# Mutating an antibody Fv against an IclR helix-turn-helix protein

The target is an IclR helix-turn-helix protein from Gammaproteobacteria: MNEKINSAQRALRVIKVLQNNSFVGLSNKDIAQALNESPTNISRTLDVLKNEGFVIKLESGKFAFSSLFAQIAMRHAANMDKASAQINEMKQRLGTAAY

The starting Fv, numbered sequentially along each chain: VH: QVQLVESGGGVVRPGRSLRLSCAASGFTFRLYSMNWVRQAPGKGLEWVAYITSGGSQKYYRDSVKGRFTISRDDSKNTLYLQMNSLRTEDTAVYYCARLSFSFDFSSFKLTAEAVWGLGTTVTVSS VL: DIVMTQSPLSLSVTPGEPASISCRSSQSLVYDGFFRILDWYLQKPGHSPQLLIYLESFRASGVPDRFSGSGSGTEYTLKISRVEAEDVGVYYCMQTLQIPLTFGQGTKLEIK

Modelled complex:
Amino acid sequence: MNEKINSAQRALRVIKVLQNNSFVGLSNKDIAQALNESPTNISRTLDVLKNEGFVIKLESGKFAFSSLFAQIAMRHAANMDKASAQINEMKQRLGTAAY
Amino acid sequence: QVQLVESGGGVVRPGRSLRLSCAASGFTFRLYSMNWVRQAPGKGLEWVAYITSGGSQKYYRDSVKGRFTISRDDSKNTLYLQMNSLRTEDTAVYYCARLSFSFDFSSFKLTAEAVWGLGTTVTVSS
Amino acid sequence: DIVMTQSPLSLSVTPGEPASISCRSSQSLVYDGFFRILDWYLQKPGHSPQLLIYLESFRASGVPDRFSGSGSGTEYTLKISRVEAEDVGVYYCMQTLQIPLTFGQGTKLEIK
């Protein structure tokens, strides 16, 4: 079966393989072999992901998952906690209202 | 269910060879870097070897470099450690390990799921 | 190589009392200015290692909240607020920031 994916799908697959590995990182060749993709396609994809801040190039020359996804998730979780606290405050006000 | 099962340990004399195998199941093996870690009797944990996802890079602790070869067969979901020129100081329980973290995009949570096998015992004695 | 040094190497604790284990690394374990790449394992007698704490302070699934991790840079601490009999074993810190992956020497925890 001929696997043909667009650049968006390739970027997501590169992110997935990087997050599945240690902070040591992977070479372009490692990523290409793991995803059964050409080194050229992987190089272009890594450039995009690095430019967007999702991937960093280590001093070793390898590529690794940045902390950006985790930072986004932590900001979202904090916003949800804030919203929950506001809801619970409203419930307590309603529960303590004299009826 | 994620599982790692080692095999191939045994009792051998110094200078002989053994090949350890680690059968992986419950995850997409080819997408993960993999490790061998050992523990000599009554001693601490000691990293032995690492192979990248894709298999293009292999790393070894200095004391086994040139004697041990890590490899993988992604079609069989199996990690290998070829141990040549065994020495008494190689006596240990050998663990297959996946030492990674995962970002779960559906729940947007960071998780680490280290997976260790039960180990296989290698005894090198005269 | 990143050298990991644990202290103490042995602990004897009365049940219900707190315990604290420290781990010092020869280099910073901070990744990308954010993550602290330090994990804590417990190895119970006769078992393979089991993850307790990852990335300095995150508790692994199923680990009781009496276990907590803290630290940054080169200094890290595992705390057990109330030691129980099931906590017996050897505790290891480990870094996975760079090859070679390295462990502390281990801390044996026993019940008085």

Every structure and binding effect here is a computed estimate, presumably reasonable but never measured.

Round 1. Light-chain Phe35, which rests against target Phe23, Ser67 and Ala70, is mutated to His. The change is computed to be neutral, and the starting design remains the running best. His35 keeps Phe23 and Ser67, while neighboring light-chain Phe34 takes over Ala70. That handover may be why a smaller, more polar ring makes little difference.

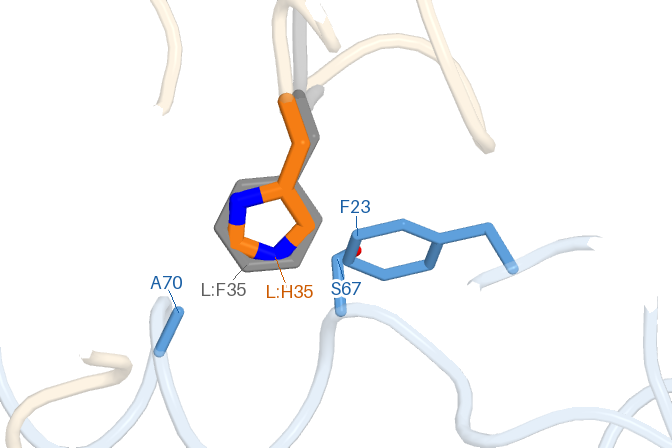
Light-chain Phe35 to His, with the old side chain in gray, the new one in orange, and target Phe23, Ser67 and Ala70 in blue. These views use one predicted model apiece and draw its polar contacts as dashes; the description keeps to bonds found in a majority of the models.

Round 2. Heavy-chain Arg30 to Ser is paired with heavy-chain Phe108 to Gly. Arg30 hydrogen-bonds to the backbone of target Ala34, and Phe108 lies against target Ala73. The pair underperforms in silico and is dropped. Both new residues only graze the old partners, so lost reach is the likely cause, though this round cannot divide the cost between them.

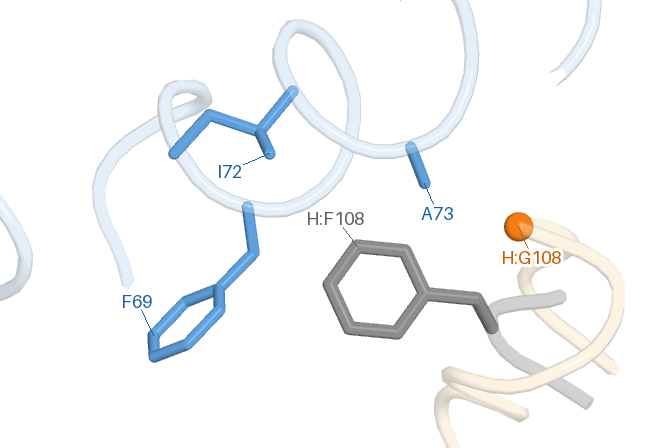
Heavy-chain Phe108 to Gly beside target Phe69, Ile72 and Ala73.

Round 3. Heavy-chain Phe108, the CDR-H3 residue on target Ala73, is mutated to Tyr. The variant performs about as well as the running best in silico and is not kept. Tyr108 meets target His76 instead, and heavy-chain Tyr32 loses its hydrogen bond to target Asn20. The ring seems to trade one helical contact for another with no net gain.

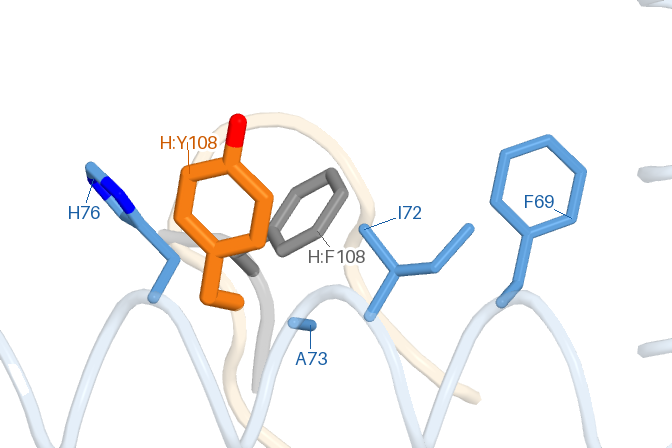
Heavy-chain Phe108 to Tyr beside target Phe69, Ile72, Ala73 and His76.

Round 4. Heavy-chain Phe108 to Leu comes with light-chain Phe35 to Leu. The first ring touches target Ala73, and the second target Phe23, Ser67 and Ala70. The pair is computed to be strongly favorable, and both mutations enter the running best. Leu108 lies against target His76, while Leu35 retains Phe23 and Ala70. In CDR-H1, the backbones of heavy-chain Leu31 and Ser33 now hydrogen-bond to target Asn20, although other bonds disappear, including that from heavy-chain Thr52 to target Asp30. Smaller side chains that remain hydrophobic may let the Fv seat better, but neither mutation can be credited alone.

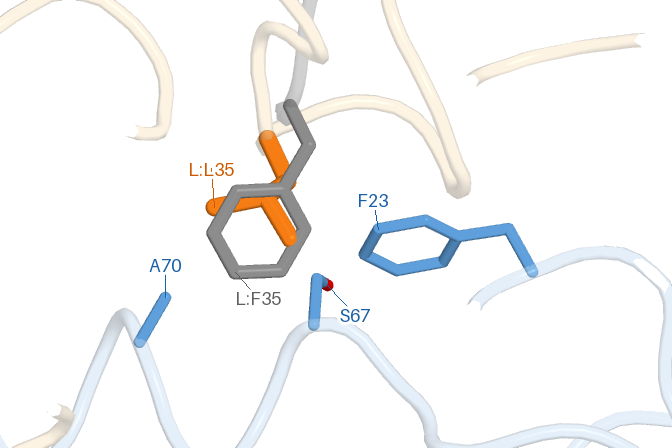
Light-chain Phe35 to Leu among target Phe23, Ser67 and Ala70.

Round 5. Light-chain Tyr31 to Leu and Asp32 to Thr alter CDR-L1. Tyr31 contacts target Phe23, Ile56, Phe65 and Ser66 and hydrogen-bonds to the Phe65 backbone. Asp32 touches Ile56 and bonds to the side chain and backbone of target Ser67. The mutations are expected to hurt badly and are discarded. Leu31 keeps only Phe23, and Thr32 holds the Ser67 side chain but loses its backbone and Ile56. This patch probably needs the combined packing and hydrogen bonding of the original pair.

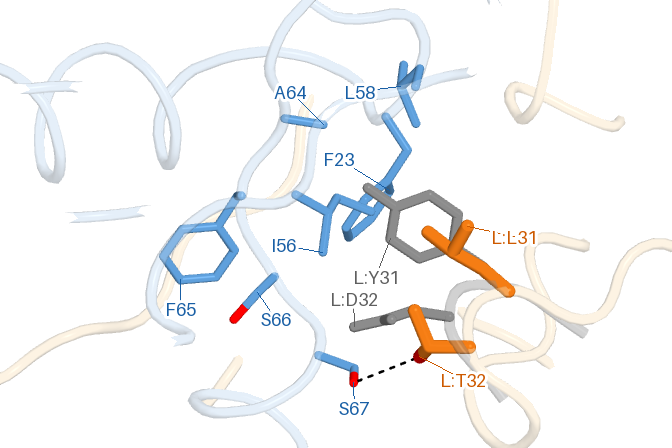
Light-chain Tyr31 to Leu and Asp32 to Thr near target Phe23, Ile56, Phe65 and Ser67.

Round 6. Heavy-chain Ser102, which only brushes target Gln19 from CDR-H3, is mutated to Asp. This outperforms the running best in silico and is carried forward. Asp102 forms a salt bridge with target Lys16. Nearby, the heavy-chain Phe103 backbone gains a hydrogen bond to Lys16, and heavy-chain Phe101 and Leu108 reach target Phe65 and Ile72, respectively. Pairing opposite charges at a nearly idle position likely outweighs the contacts lost elsewhere.

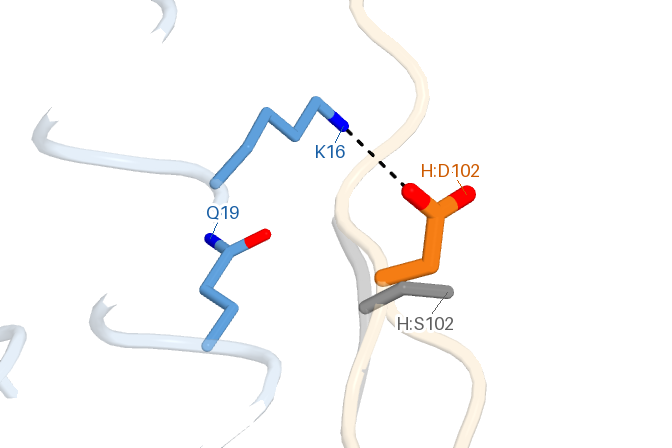
Heavy-chain Ser102 to Asp beside target Lys16 and Gln19.

Round 7. Heavy-chain Tyr32 to Phe accompanies heavy-chain Leu108 to Gly. Tyr32 leans on target Asn20, and Leu108 on target Ile72 and His76. The result is computed to be very unfavorable, so the running best stands. Phe32 still meets Asn20, whereas Gly108 hardly reaches the helix. Glycine removes hydrophobic surface and can loosen a loop, making it the likelier cause, though it is not tested alone.

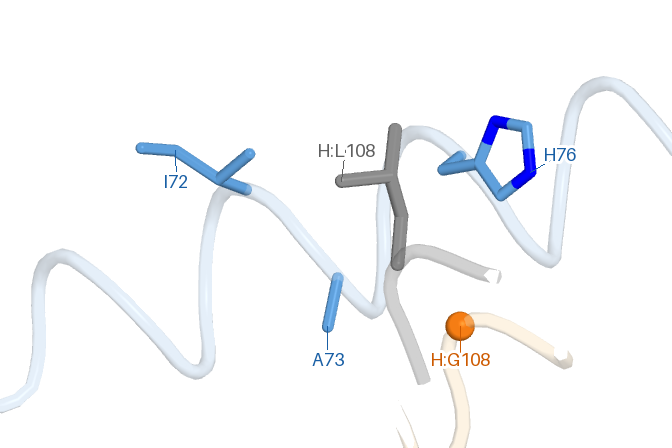
Heavy-chain Leu108 to Gly beside target Ile72, Ala73 and His76.

Round 8. Heavy-chain Arg30, bonded to the backbone of target Ala34, is mutated to Ser, this time by itself. The variant underperforms by a wide margin in silico and is set aside. Ser30 makes almost no contact with Ala34, and heavy-chain Leu31, Tyr59 and Phe101 lose their packing against target Ala34, Val24 and Phe65, respectively. The long arginine appears to be an anchor that steadies contacts well beyond its own.

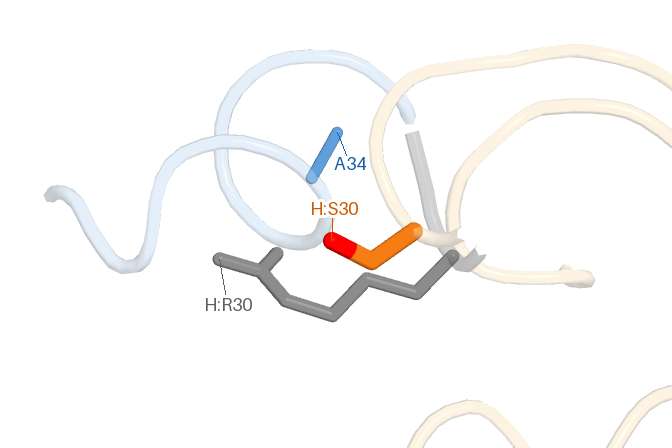
Heavy-chain Arg30 to Ser next to target Ala34.

Round 9. Heavy-chain Leu31 to Trp and Tyr32 to Arg change CDR-H1. Leu31 touches target Ala34 and bonds through its backbone to target Asn20, against which Tyr32 rests. The pair is expected to hurt considerably and is not retained. Trp31 reaches target Lys16, Val17 and Leu35, and Arg32 hydrogen-bonds to Asn20. However, heavy-chain Ser33 and Ser53 lose backbone hydrogen bonds to target Asn20 and Asn21, respectively. The new side chains may gain their contacts by disturbing the close fit around these asparagines.

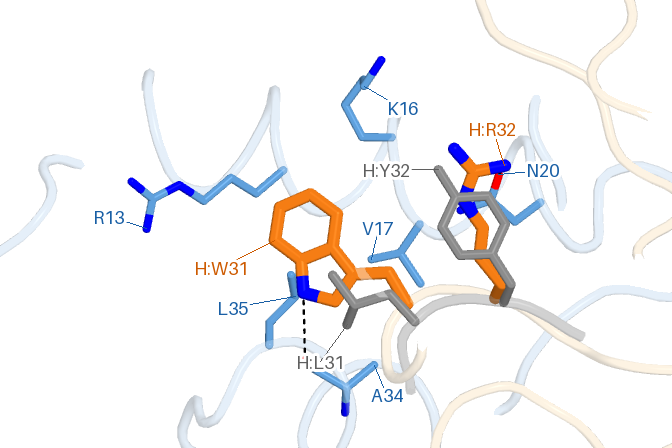
Heavy-chain Leu31 to Trp and Tyr32 to Arg near target Lys16, Val17, Asn20, Ala34 and Leu35.

Round 10. Heavy-chain Phe101 to Tyr is combined with light-chain Phe34 to Asn. Phe101 sits against target Phe23 and Phe65 and pairs backbones with target Gln19, while Phe34 covers target Ser67, Gln71 and Met74. The combination is computed to be unfavorable and is dropped. Tyr101 loses Phe65, and Asn34 gains a hydrogen bond to Ser67 but gives up Met74. Both mutations add polarity where the target offers hydrophobic side chains, which plausibly explains the decline.

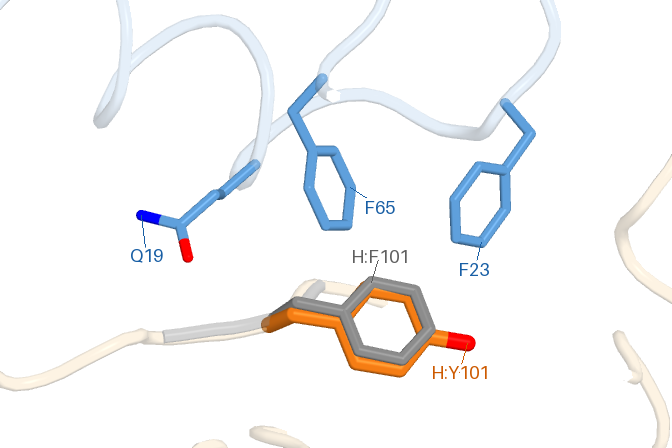
Heavy-chain Phe101 to Tyr among target Gln19, Phe23 and Phe65.

Round 11. Heavy-chain Asp102 to Tyr comes with light-chain Tyr31 to Trp. Asp102 pairs with target Lys16, and Tyr31 contacts target Phe23, Ile56 and the Phe65 backbone. The design greatly underperforms in silico, leaving the running best unchanged. Trp31 preserves the old contacts and adds target Leu58 and Ala64. Tyr102 lies on target Gln19 with no salt bridge, and heavy-chain Phe101 loses its backbone bond to Gln19. The CDR-H3 losses are the probable cause, and the value of Trp31 alone remains unknown.

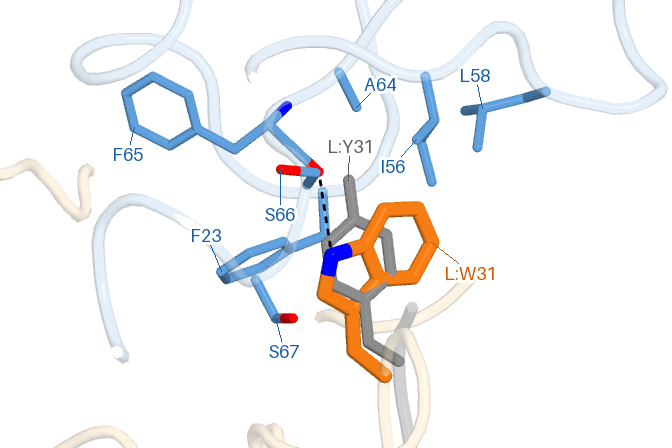
Light-chain Tyr31 to Trp near target Phe23, Ile56, Leu58, Ala64 and Phe65.

Round 12. Light-chain Leu35 to Lys and Ile37 to Phe replace residues that both touch target Phe23, with Leu35 also meeting target Ser67 and Ala70. The pair is computed to be highly unfavorable and is rejected. The complex cannot be modelled reliably, so no contacts explain the result. Burying a charge or crowding Phe23 with another ring are only possibilities.

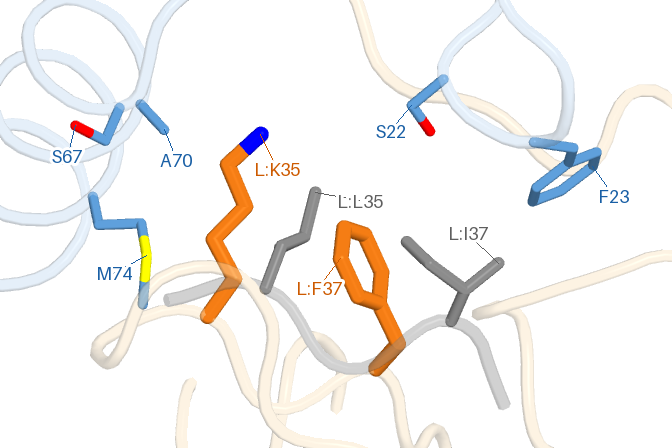
Light-chain Leu35 to Lys and Ile37 to Phe with target Phe23, Ser67 and Ala70.

Round 13. Heavy-chain Asp102 to Ser is made together with heavy-chain Ser107 to Lys. Asp102 holds target Lys16, while Ser107 only skims target His76. The mutations are expected to hurt, and neither is kept. Lys107 stays just as peripheral. Ser102 gives up the salt bridge, and the bond from the heavy-chain Phe103 backbone to Lys16 also goes. This mirrors round 6 and suggests that losing the aspartate is enough to explain the setback.

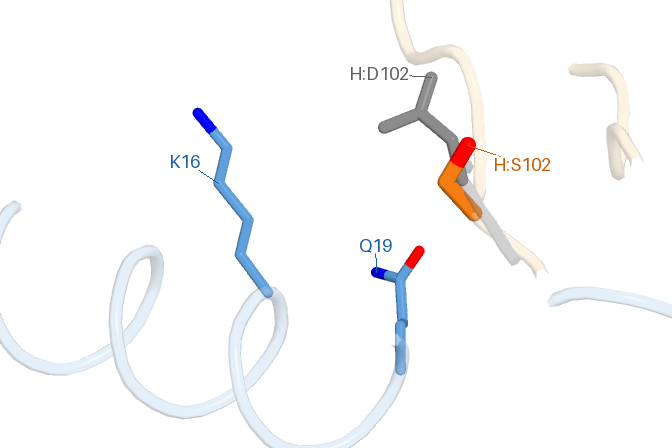
Heavy-chain Asp102 to Ser beside target Lys16 and Gln19.

Round 14. Heavy-chain Ser100 to Leu and Phe103 to Trp enlarge side chains in CDR-H3. Ser100 touches target Asn20, while Phe103 rests on target Phe69 and Ile72 and bonds through its backbone to target Lys16 and Gln19. The variant underperforms severely in silico and is discarded. Leu100 extends to target Asn21 and Ser22. Trp103 shifts toward target Phe65 and Ala70, losing Ile72 and its backbone bonds, and heavy-chain Leu31 and Ser33 lose theirs to Asn20. As in round 9, added bulk seems to displace backbone hydrogen bonds.

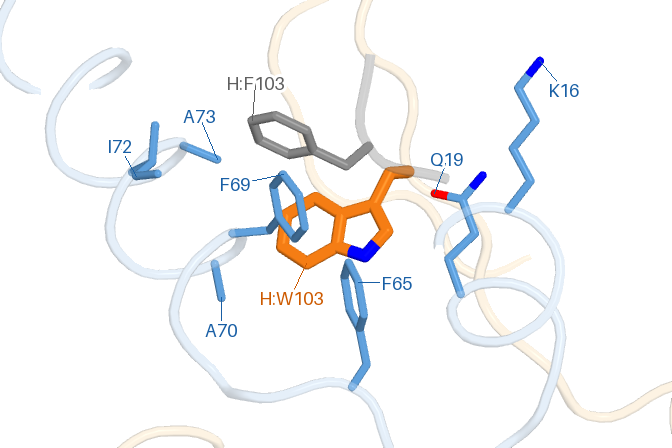
Heavy-chain Phe103 to Trp among target Lys16, Gln19, Phe65, Phe69, Ala70 and Ile72.

Round 15. Heavy-chain Tyr32 to His is paired with light-chain Asp32 to Val. The tyrosine lies against target Asn20, and the aspartate touches target Ile56 and hydrogen-bonds to target Ser67. The pair is expected to hurt greatly and is not adopted. The predicted placement is too uncertain to interpret. Valine's side chain cannot hydrogen-bond to Ser67, which would fit round 5, but the histidine may also contribute.

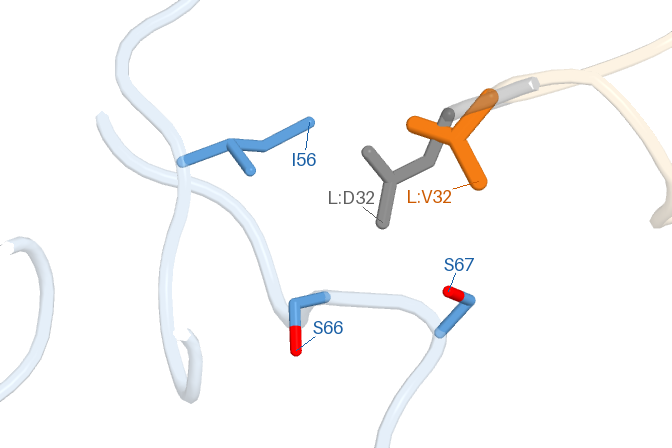
Light-chain Asp32 to Val with target Ile56, Ser66 and Ser67.

The overall best is the design from round 6, carrying heavy-chain Ser102 to Asp, heavy-chain Phe108 to Leu and light-chain Phe35 to Leu. It far outperforms the starting Fv in silico, and its interface is predicted with confidence.

Its sequence: VH: QVQLVESGGGVVRPGRSLRLSCAASGFTFRLYSMNWVRQAPGKGLEWVAYITSGGSQKYYRDSVKGRFTISRDDSKNTLYLQMNSLRTEDTAVYYCARLSFDFDFSSLKLTAEAVWGLGTTVTVSS VL: DIVMTQSPLSLSVTPGEPASISCRSSQSLVYDGFLRILDWYLQKPGHSPQLLIYLESFRASGVPDRFSGSGSGTEYTLKISRVEAEDVGVYYCMQTLQIPLTFGQGTKLEIK

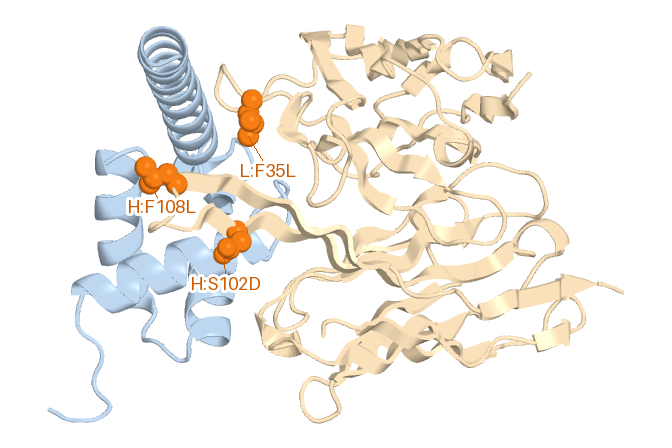
The whole final complex, with the target in pale blue, the binder in pale orange and the side chains that differ from the start as orange spheres.

The predictions favor a binder that surrounds target Phe23 with hydrophobic side chains, here heavy-chain Phe101 and light-chain Tyr31, Leu35, Ile37 and Leu55. Along the target helix from Phe69 to His76, they favor keeping heavy-chain Phe103 and light-chain Phe34 and placing medium-sized aliphatic residues at heavy-chain 108 and light-chain 35, although those leucines are supported only as a pair.

Among polar contacts, the clearest predicted preferences are an aspartate at heavy-chain 102 facing target Lys16 and an arginine at heavy-chain 30 reaching the target Ala34 backbone, each isolated by a single mutation. Paired mutations also support keeping light-chain Tyr31 and Asp32 bonded to target Phe65 and Ser67, and keeping the heavy-chain backbone close to target Gln19, Asn20 and Asn21.

The computed results argue against glycine at heavy-chain 108, larger residues at heavy-chain 31, 100 and 103, added polarity at heavy-chain 101 and light-chain 34, and lysine at light-chain 35 alongside phenylalanine at 37, though all these warnings come from paired mutations. Extra side-chain contact is not expected to help against this target when it costs the salt bridge or the backbone hydrogen bonds around target Asn20.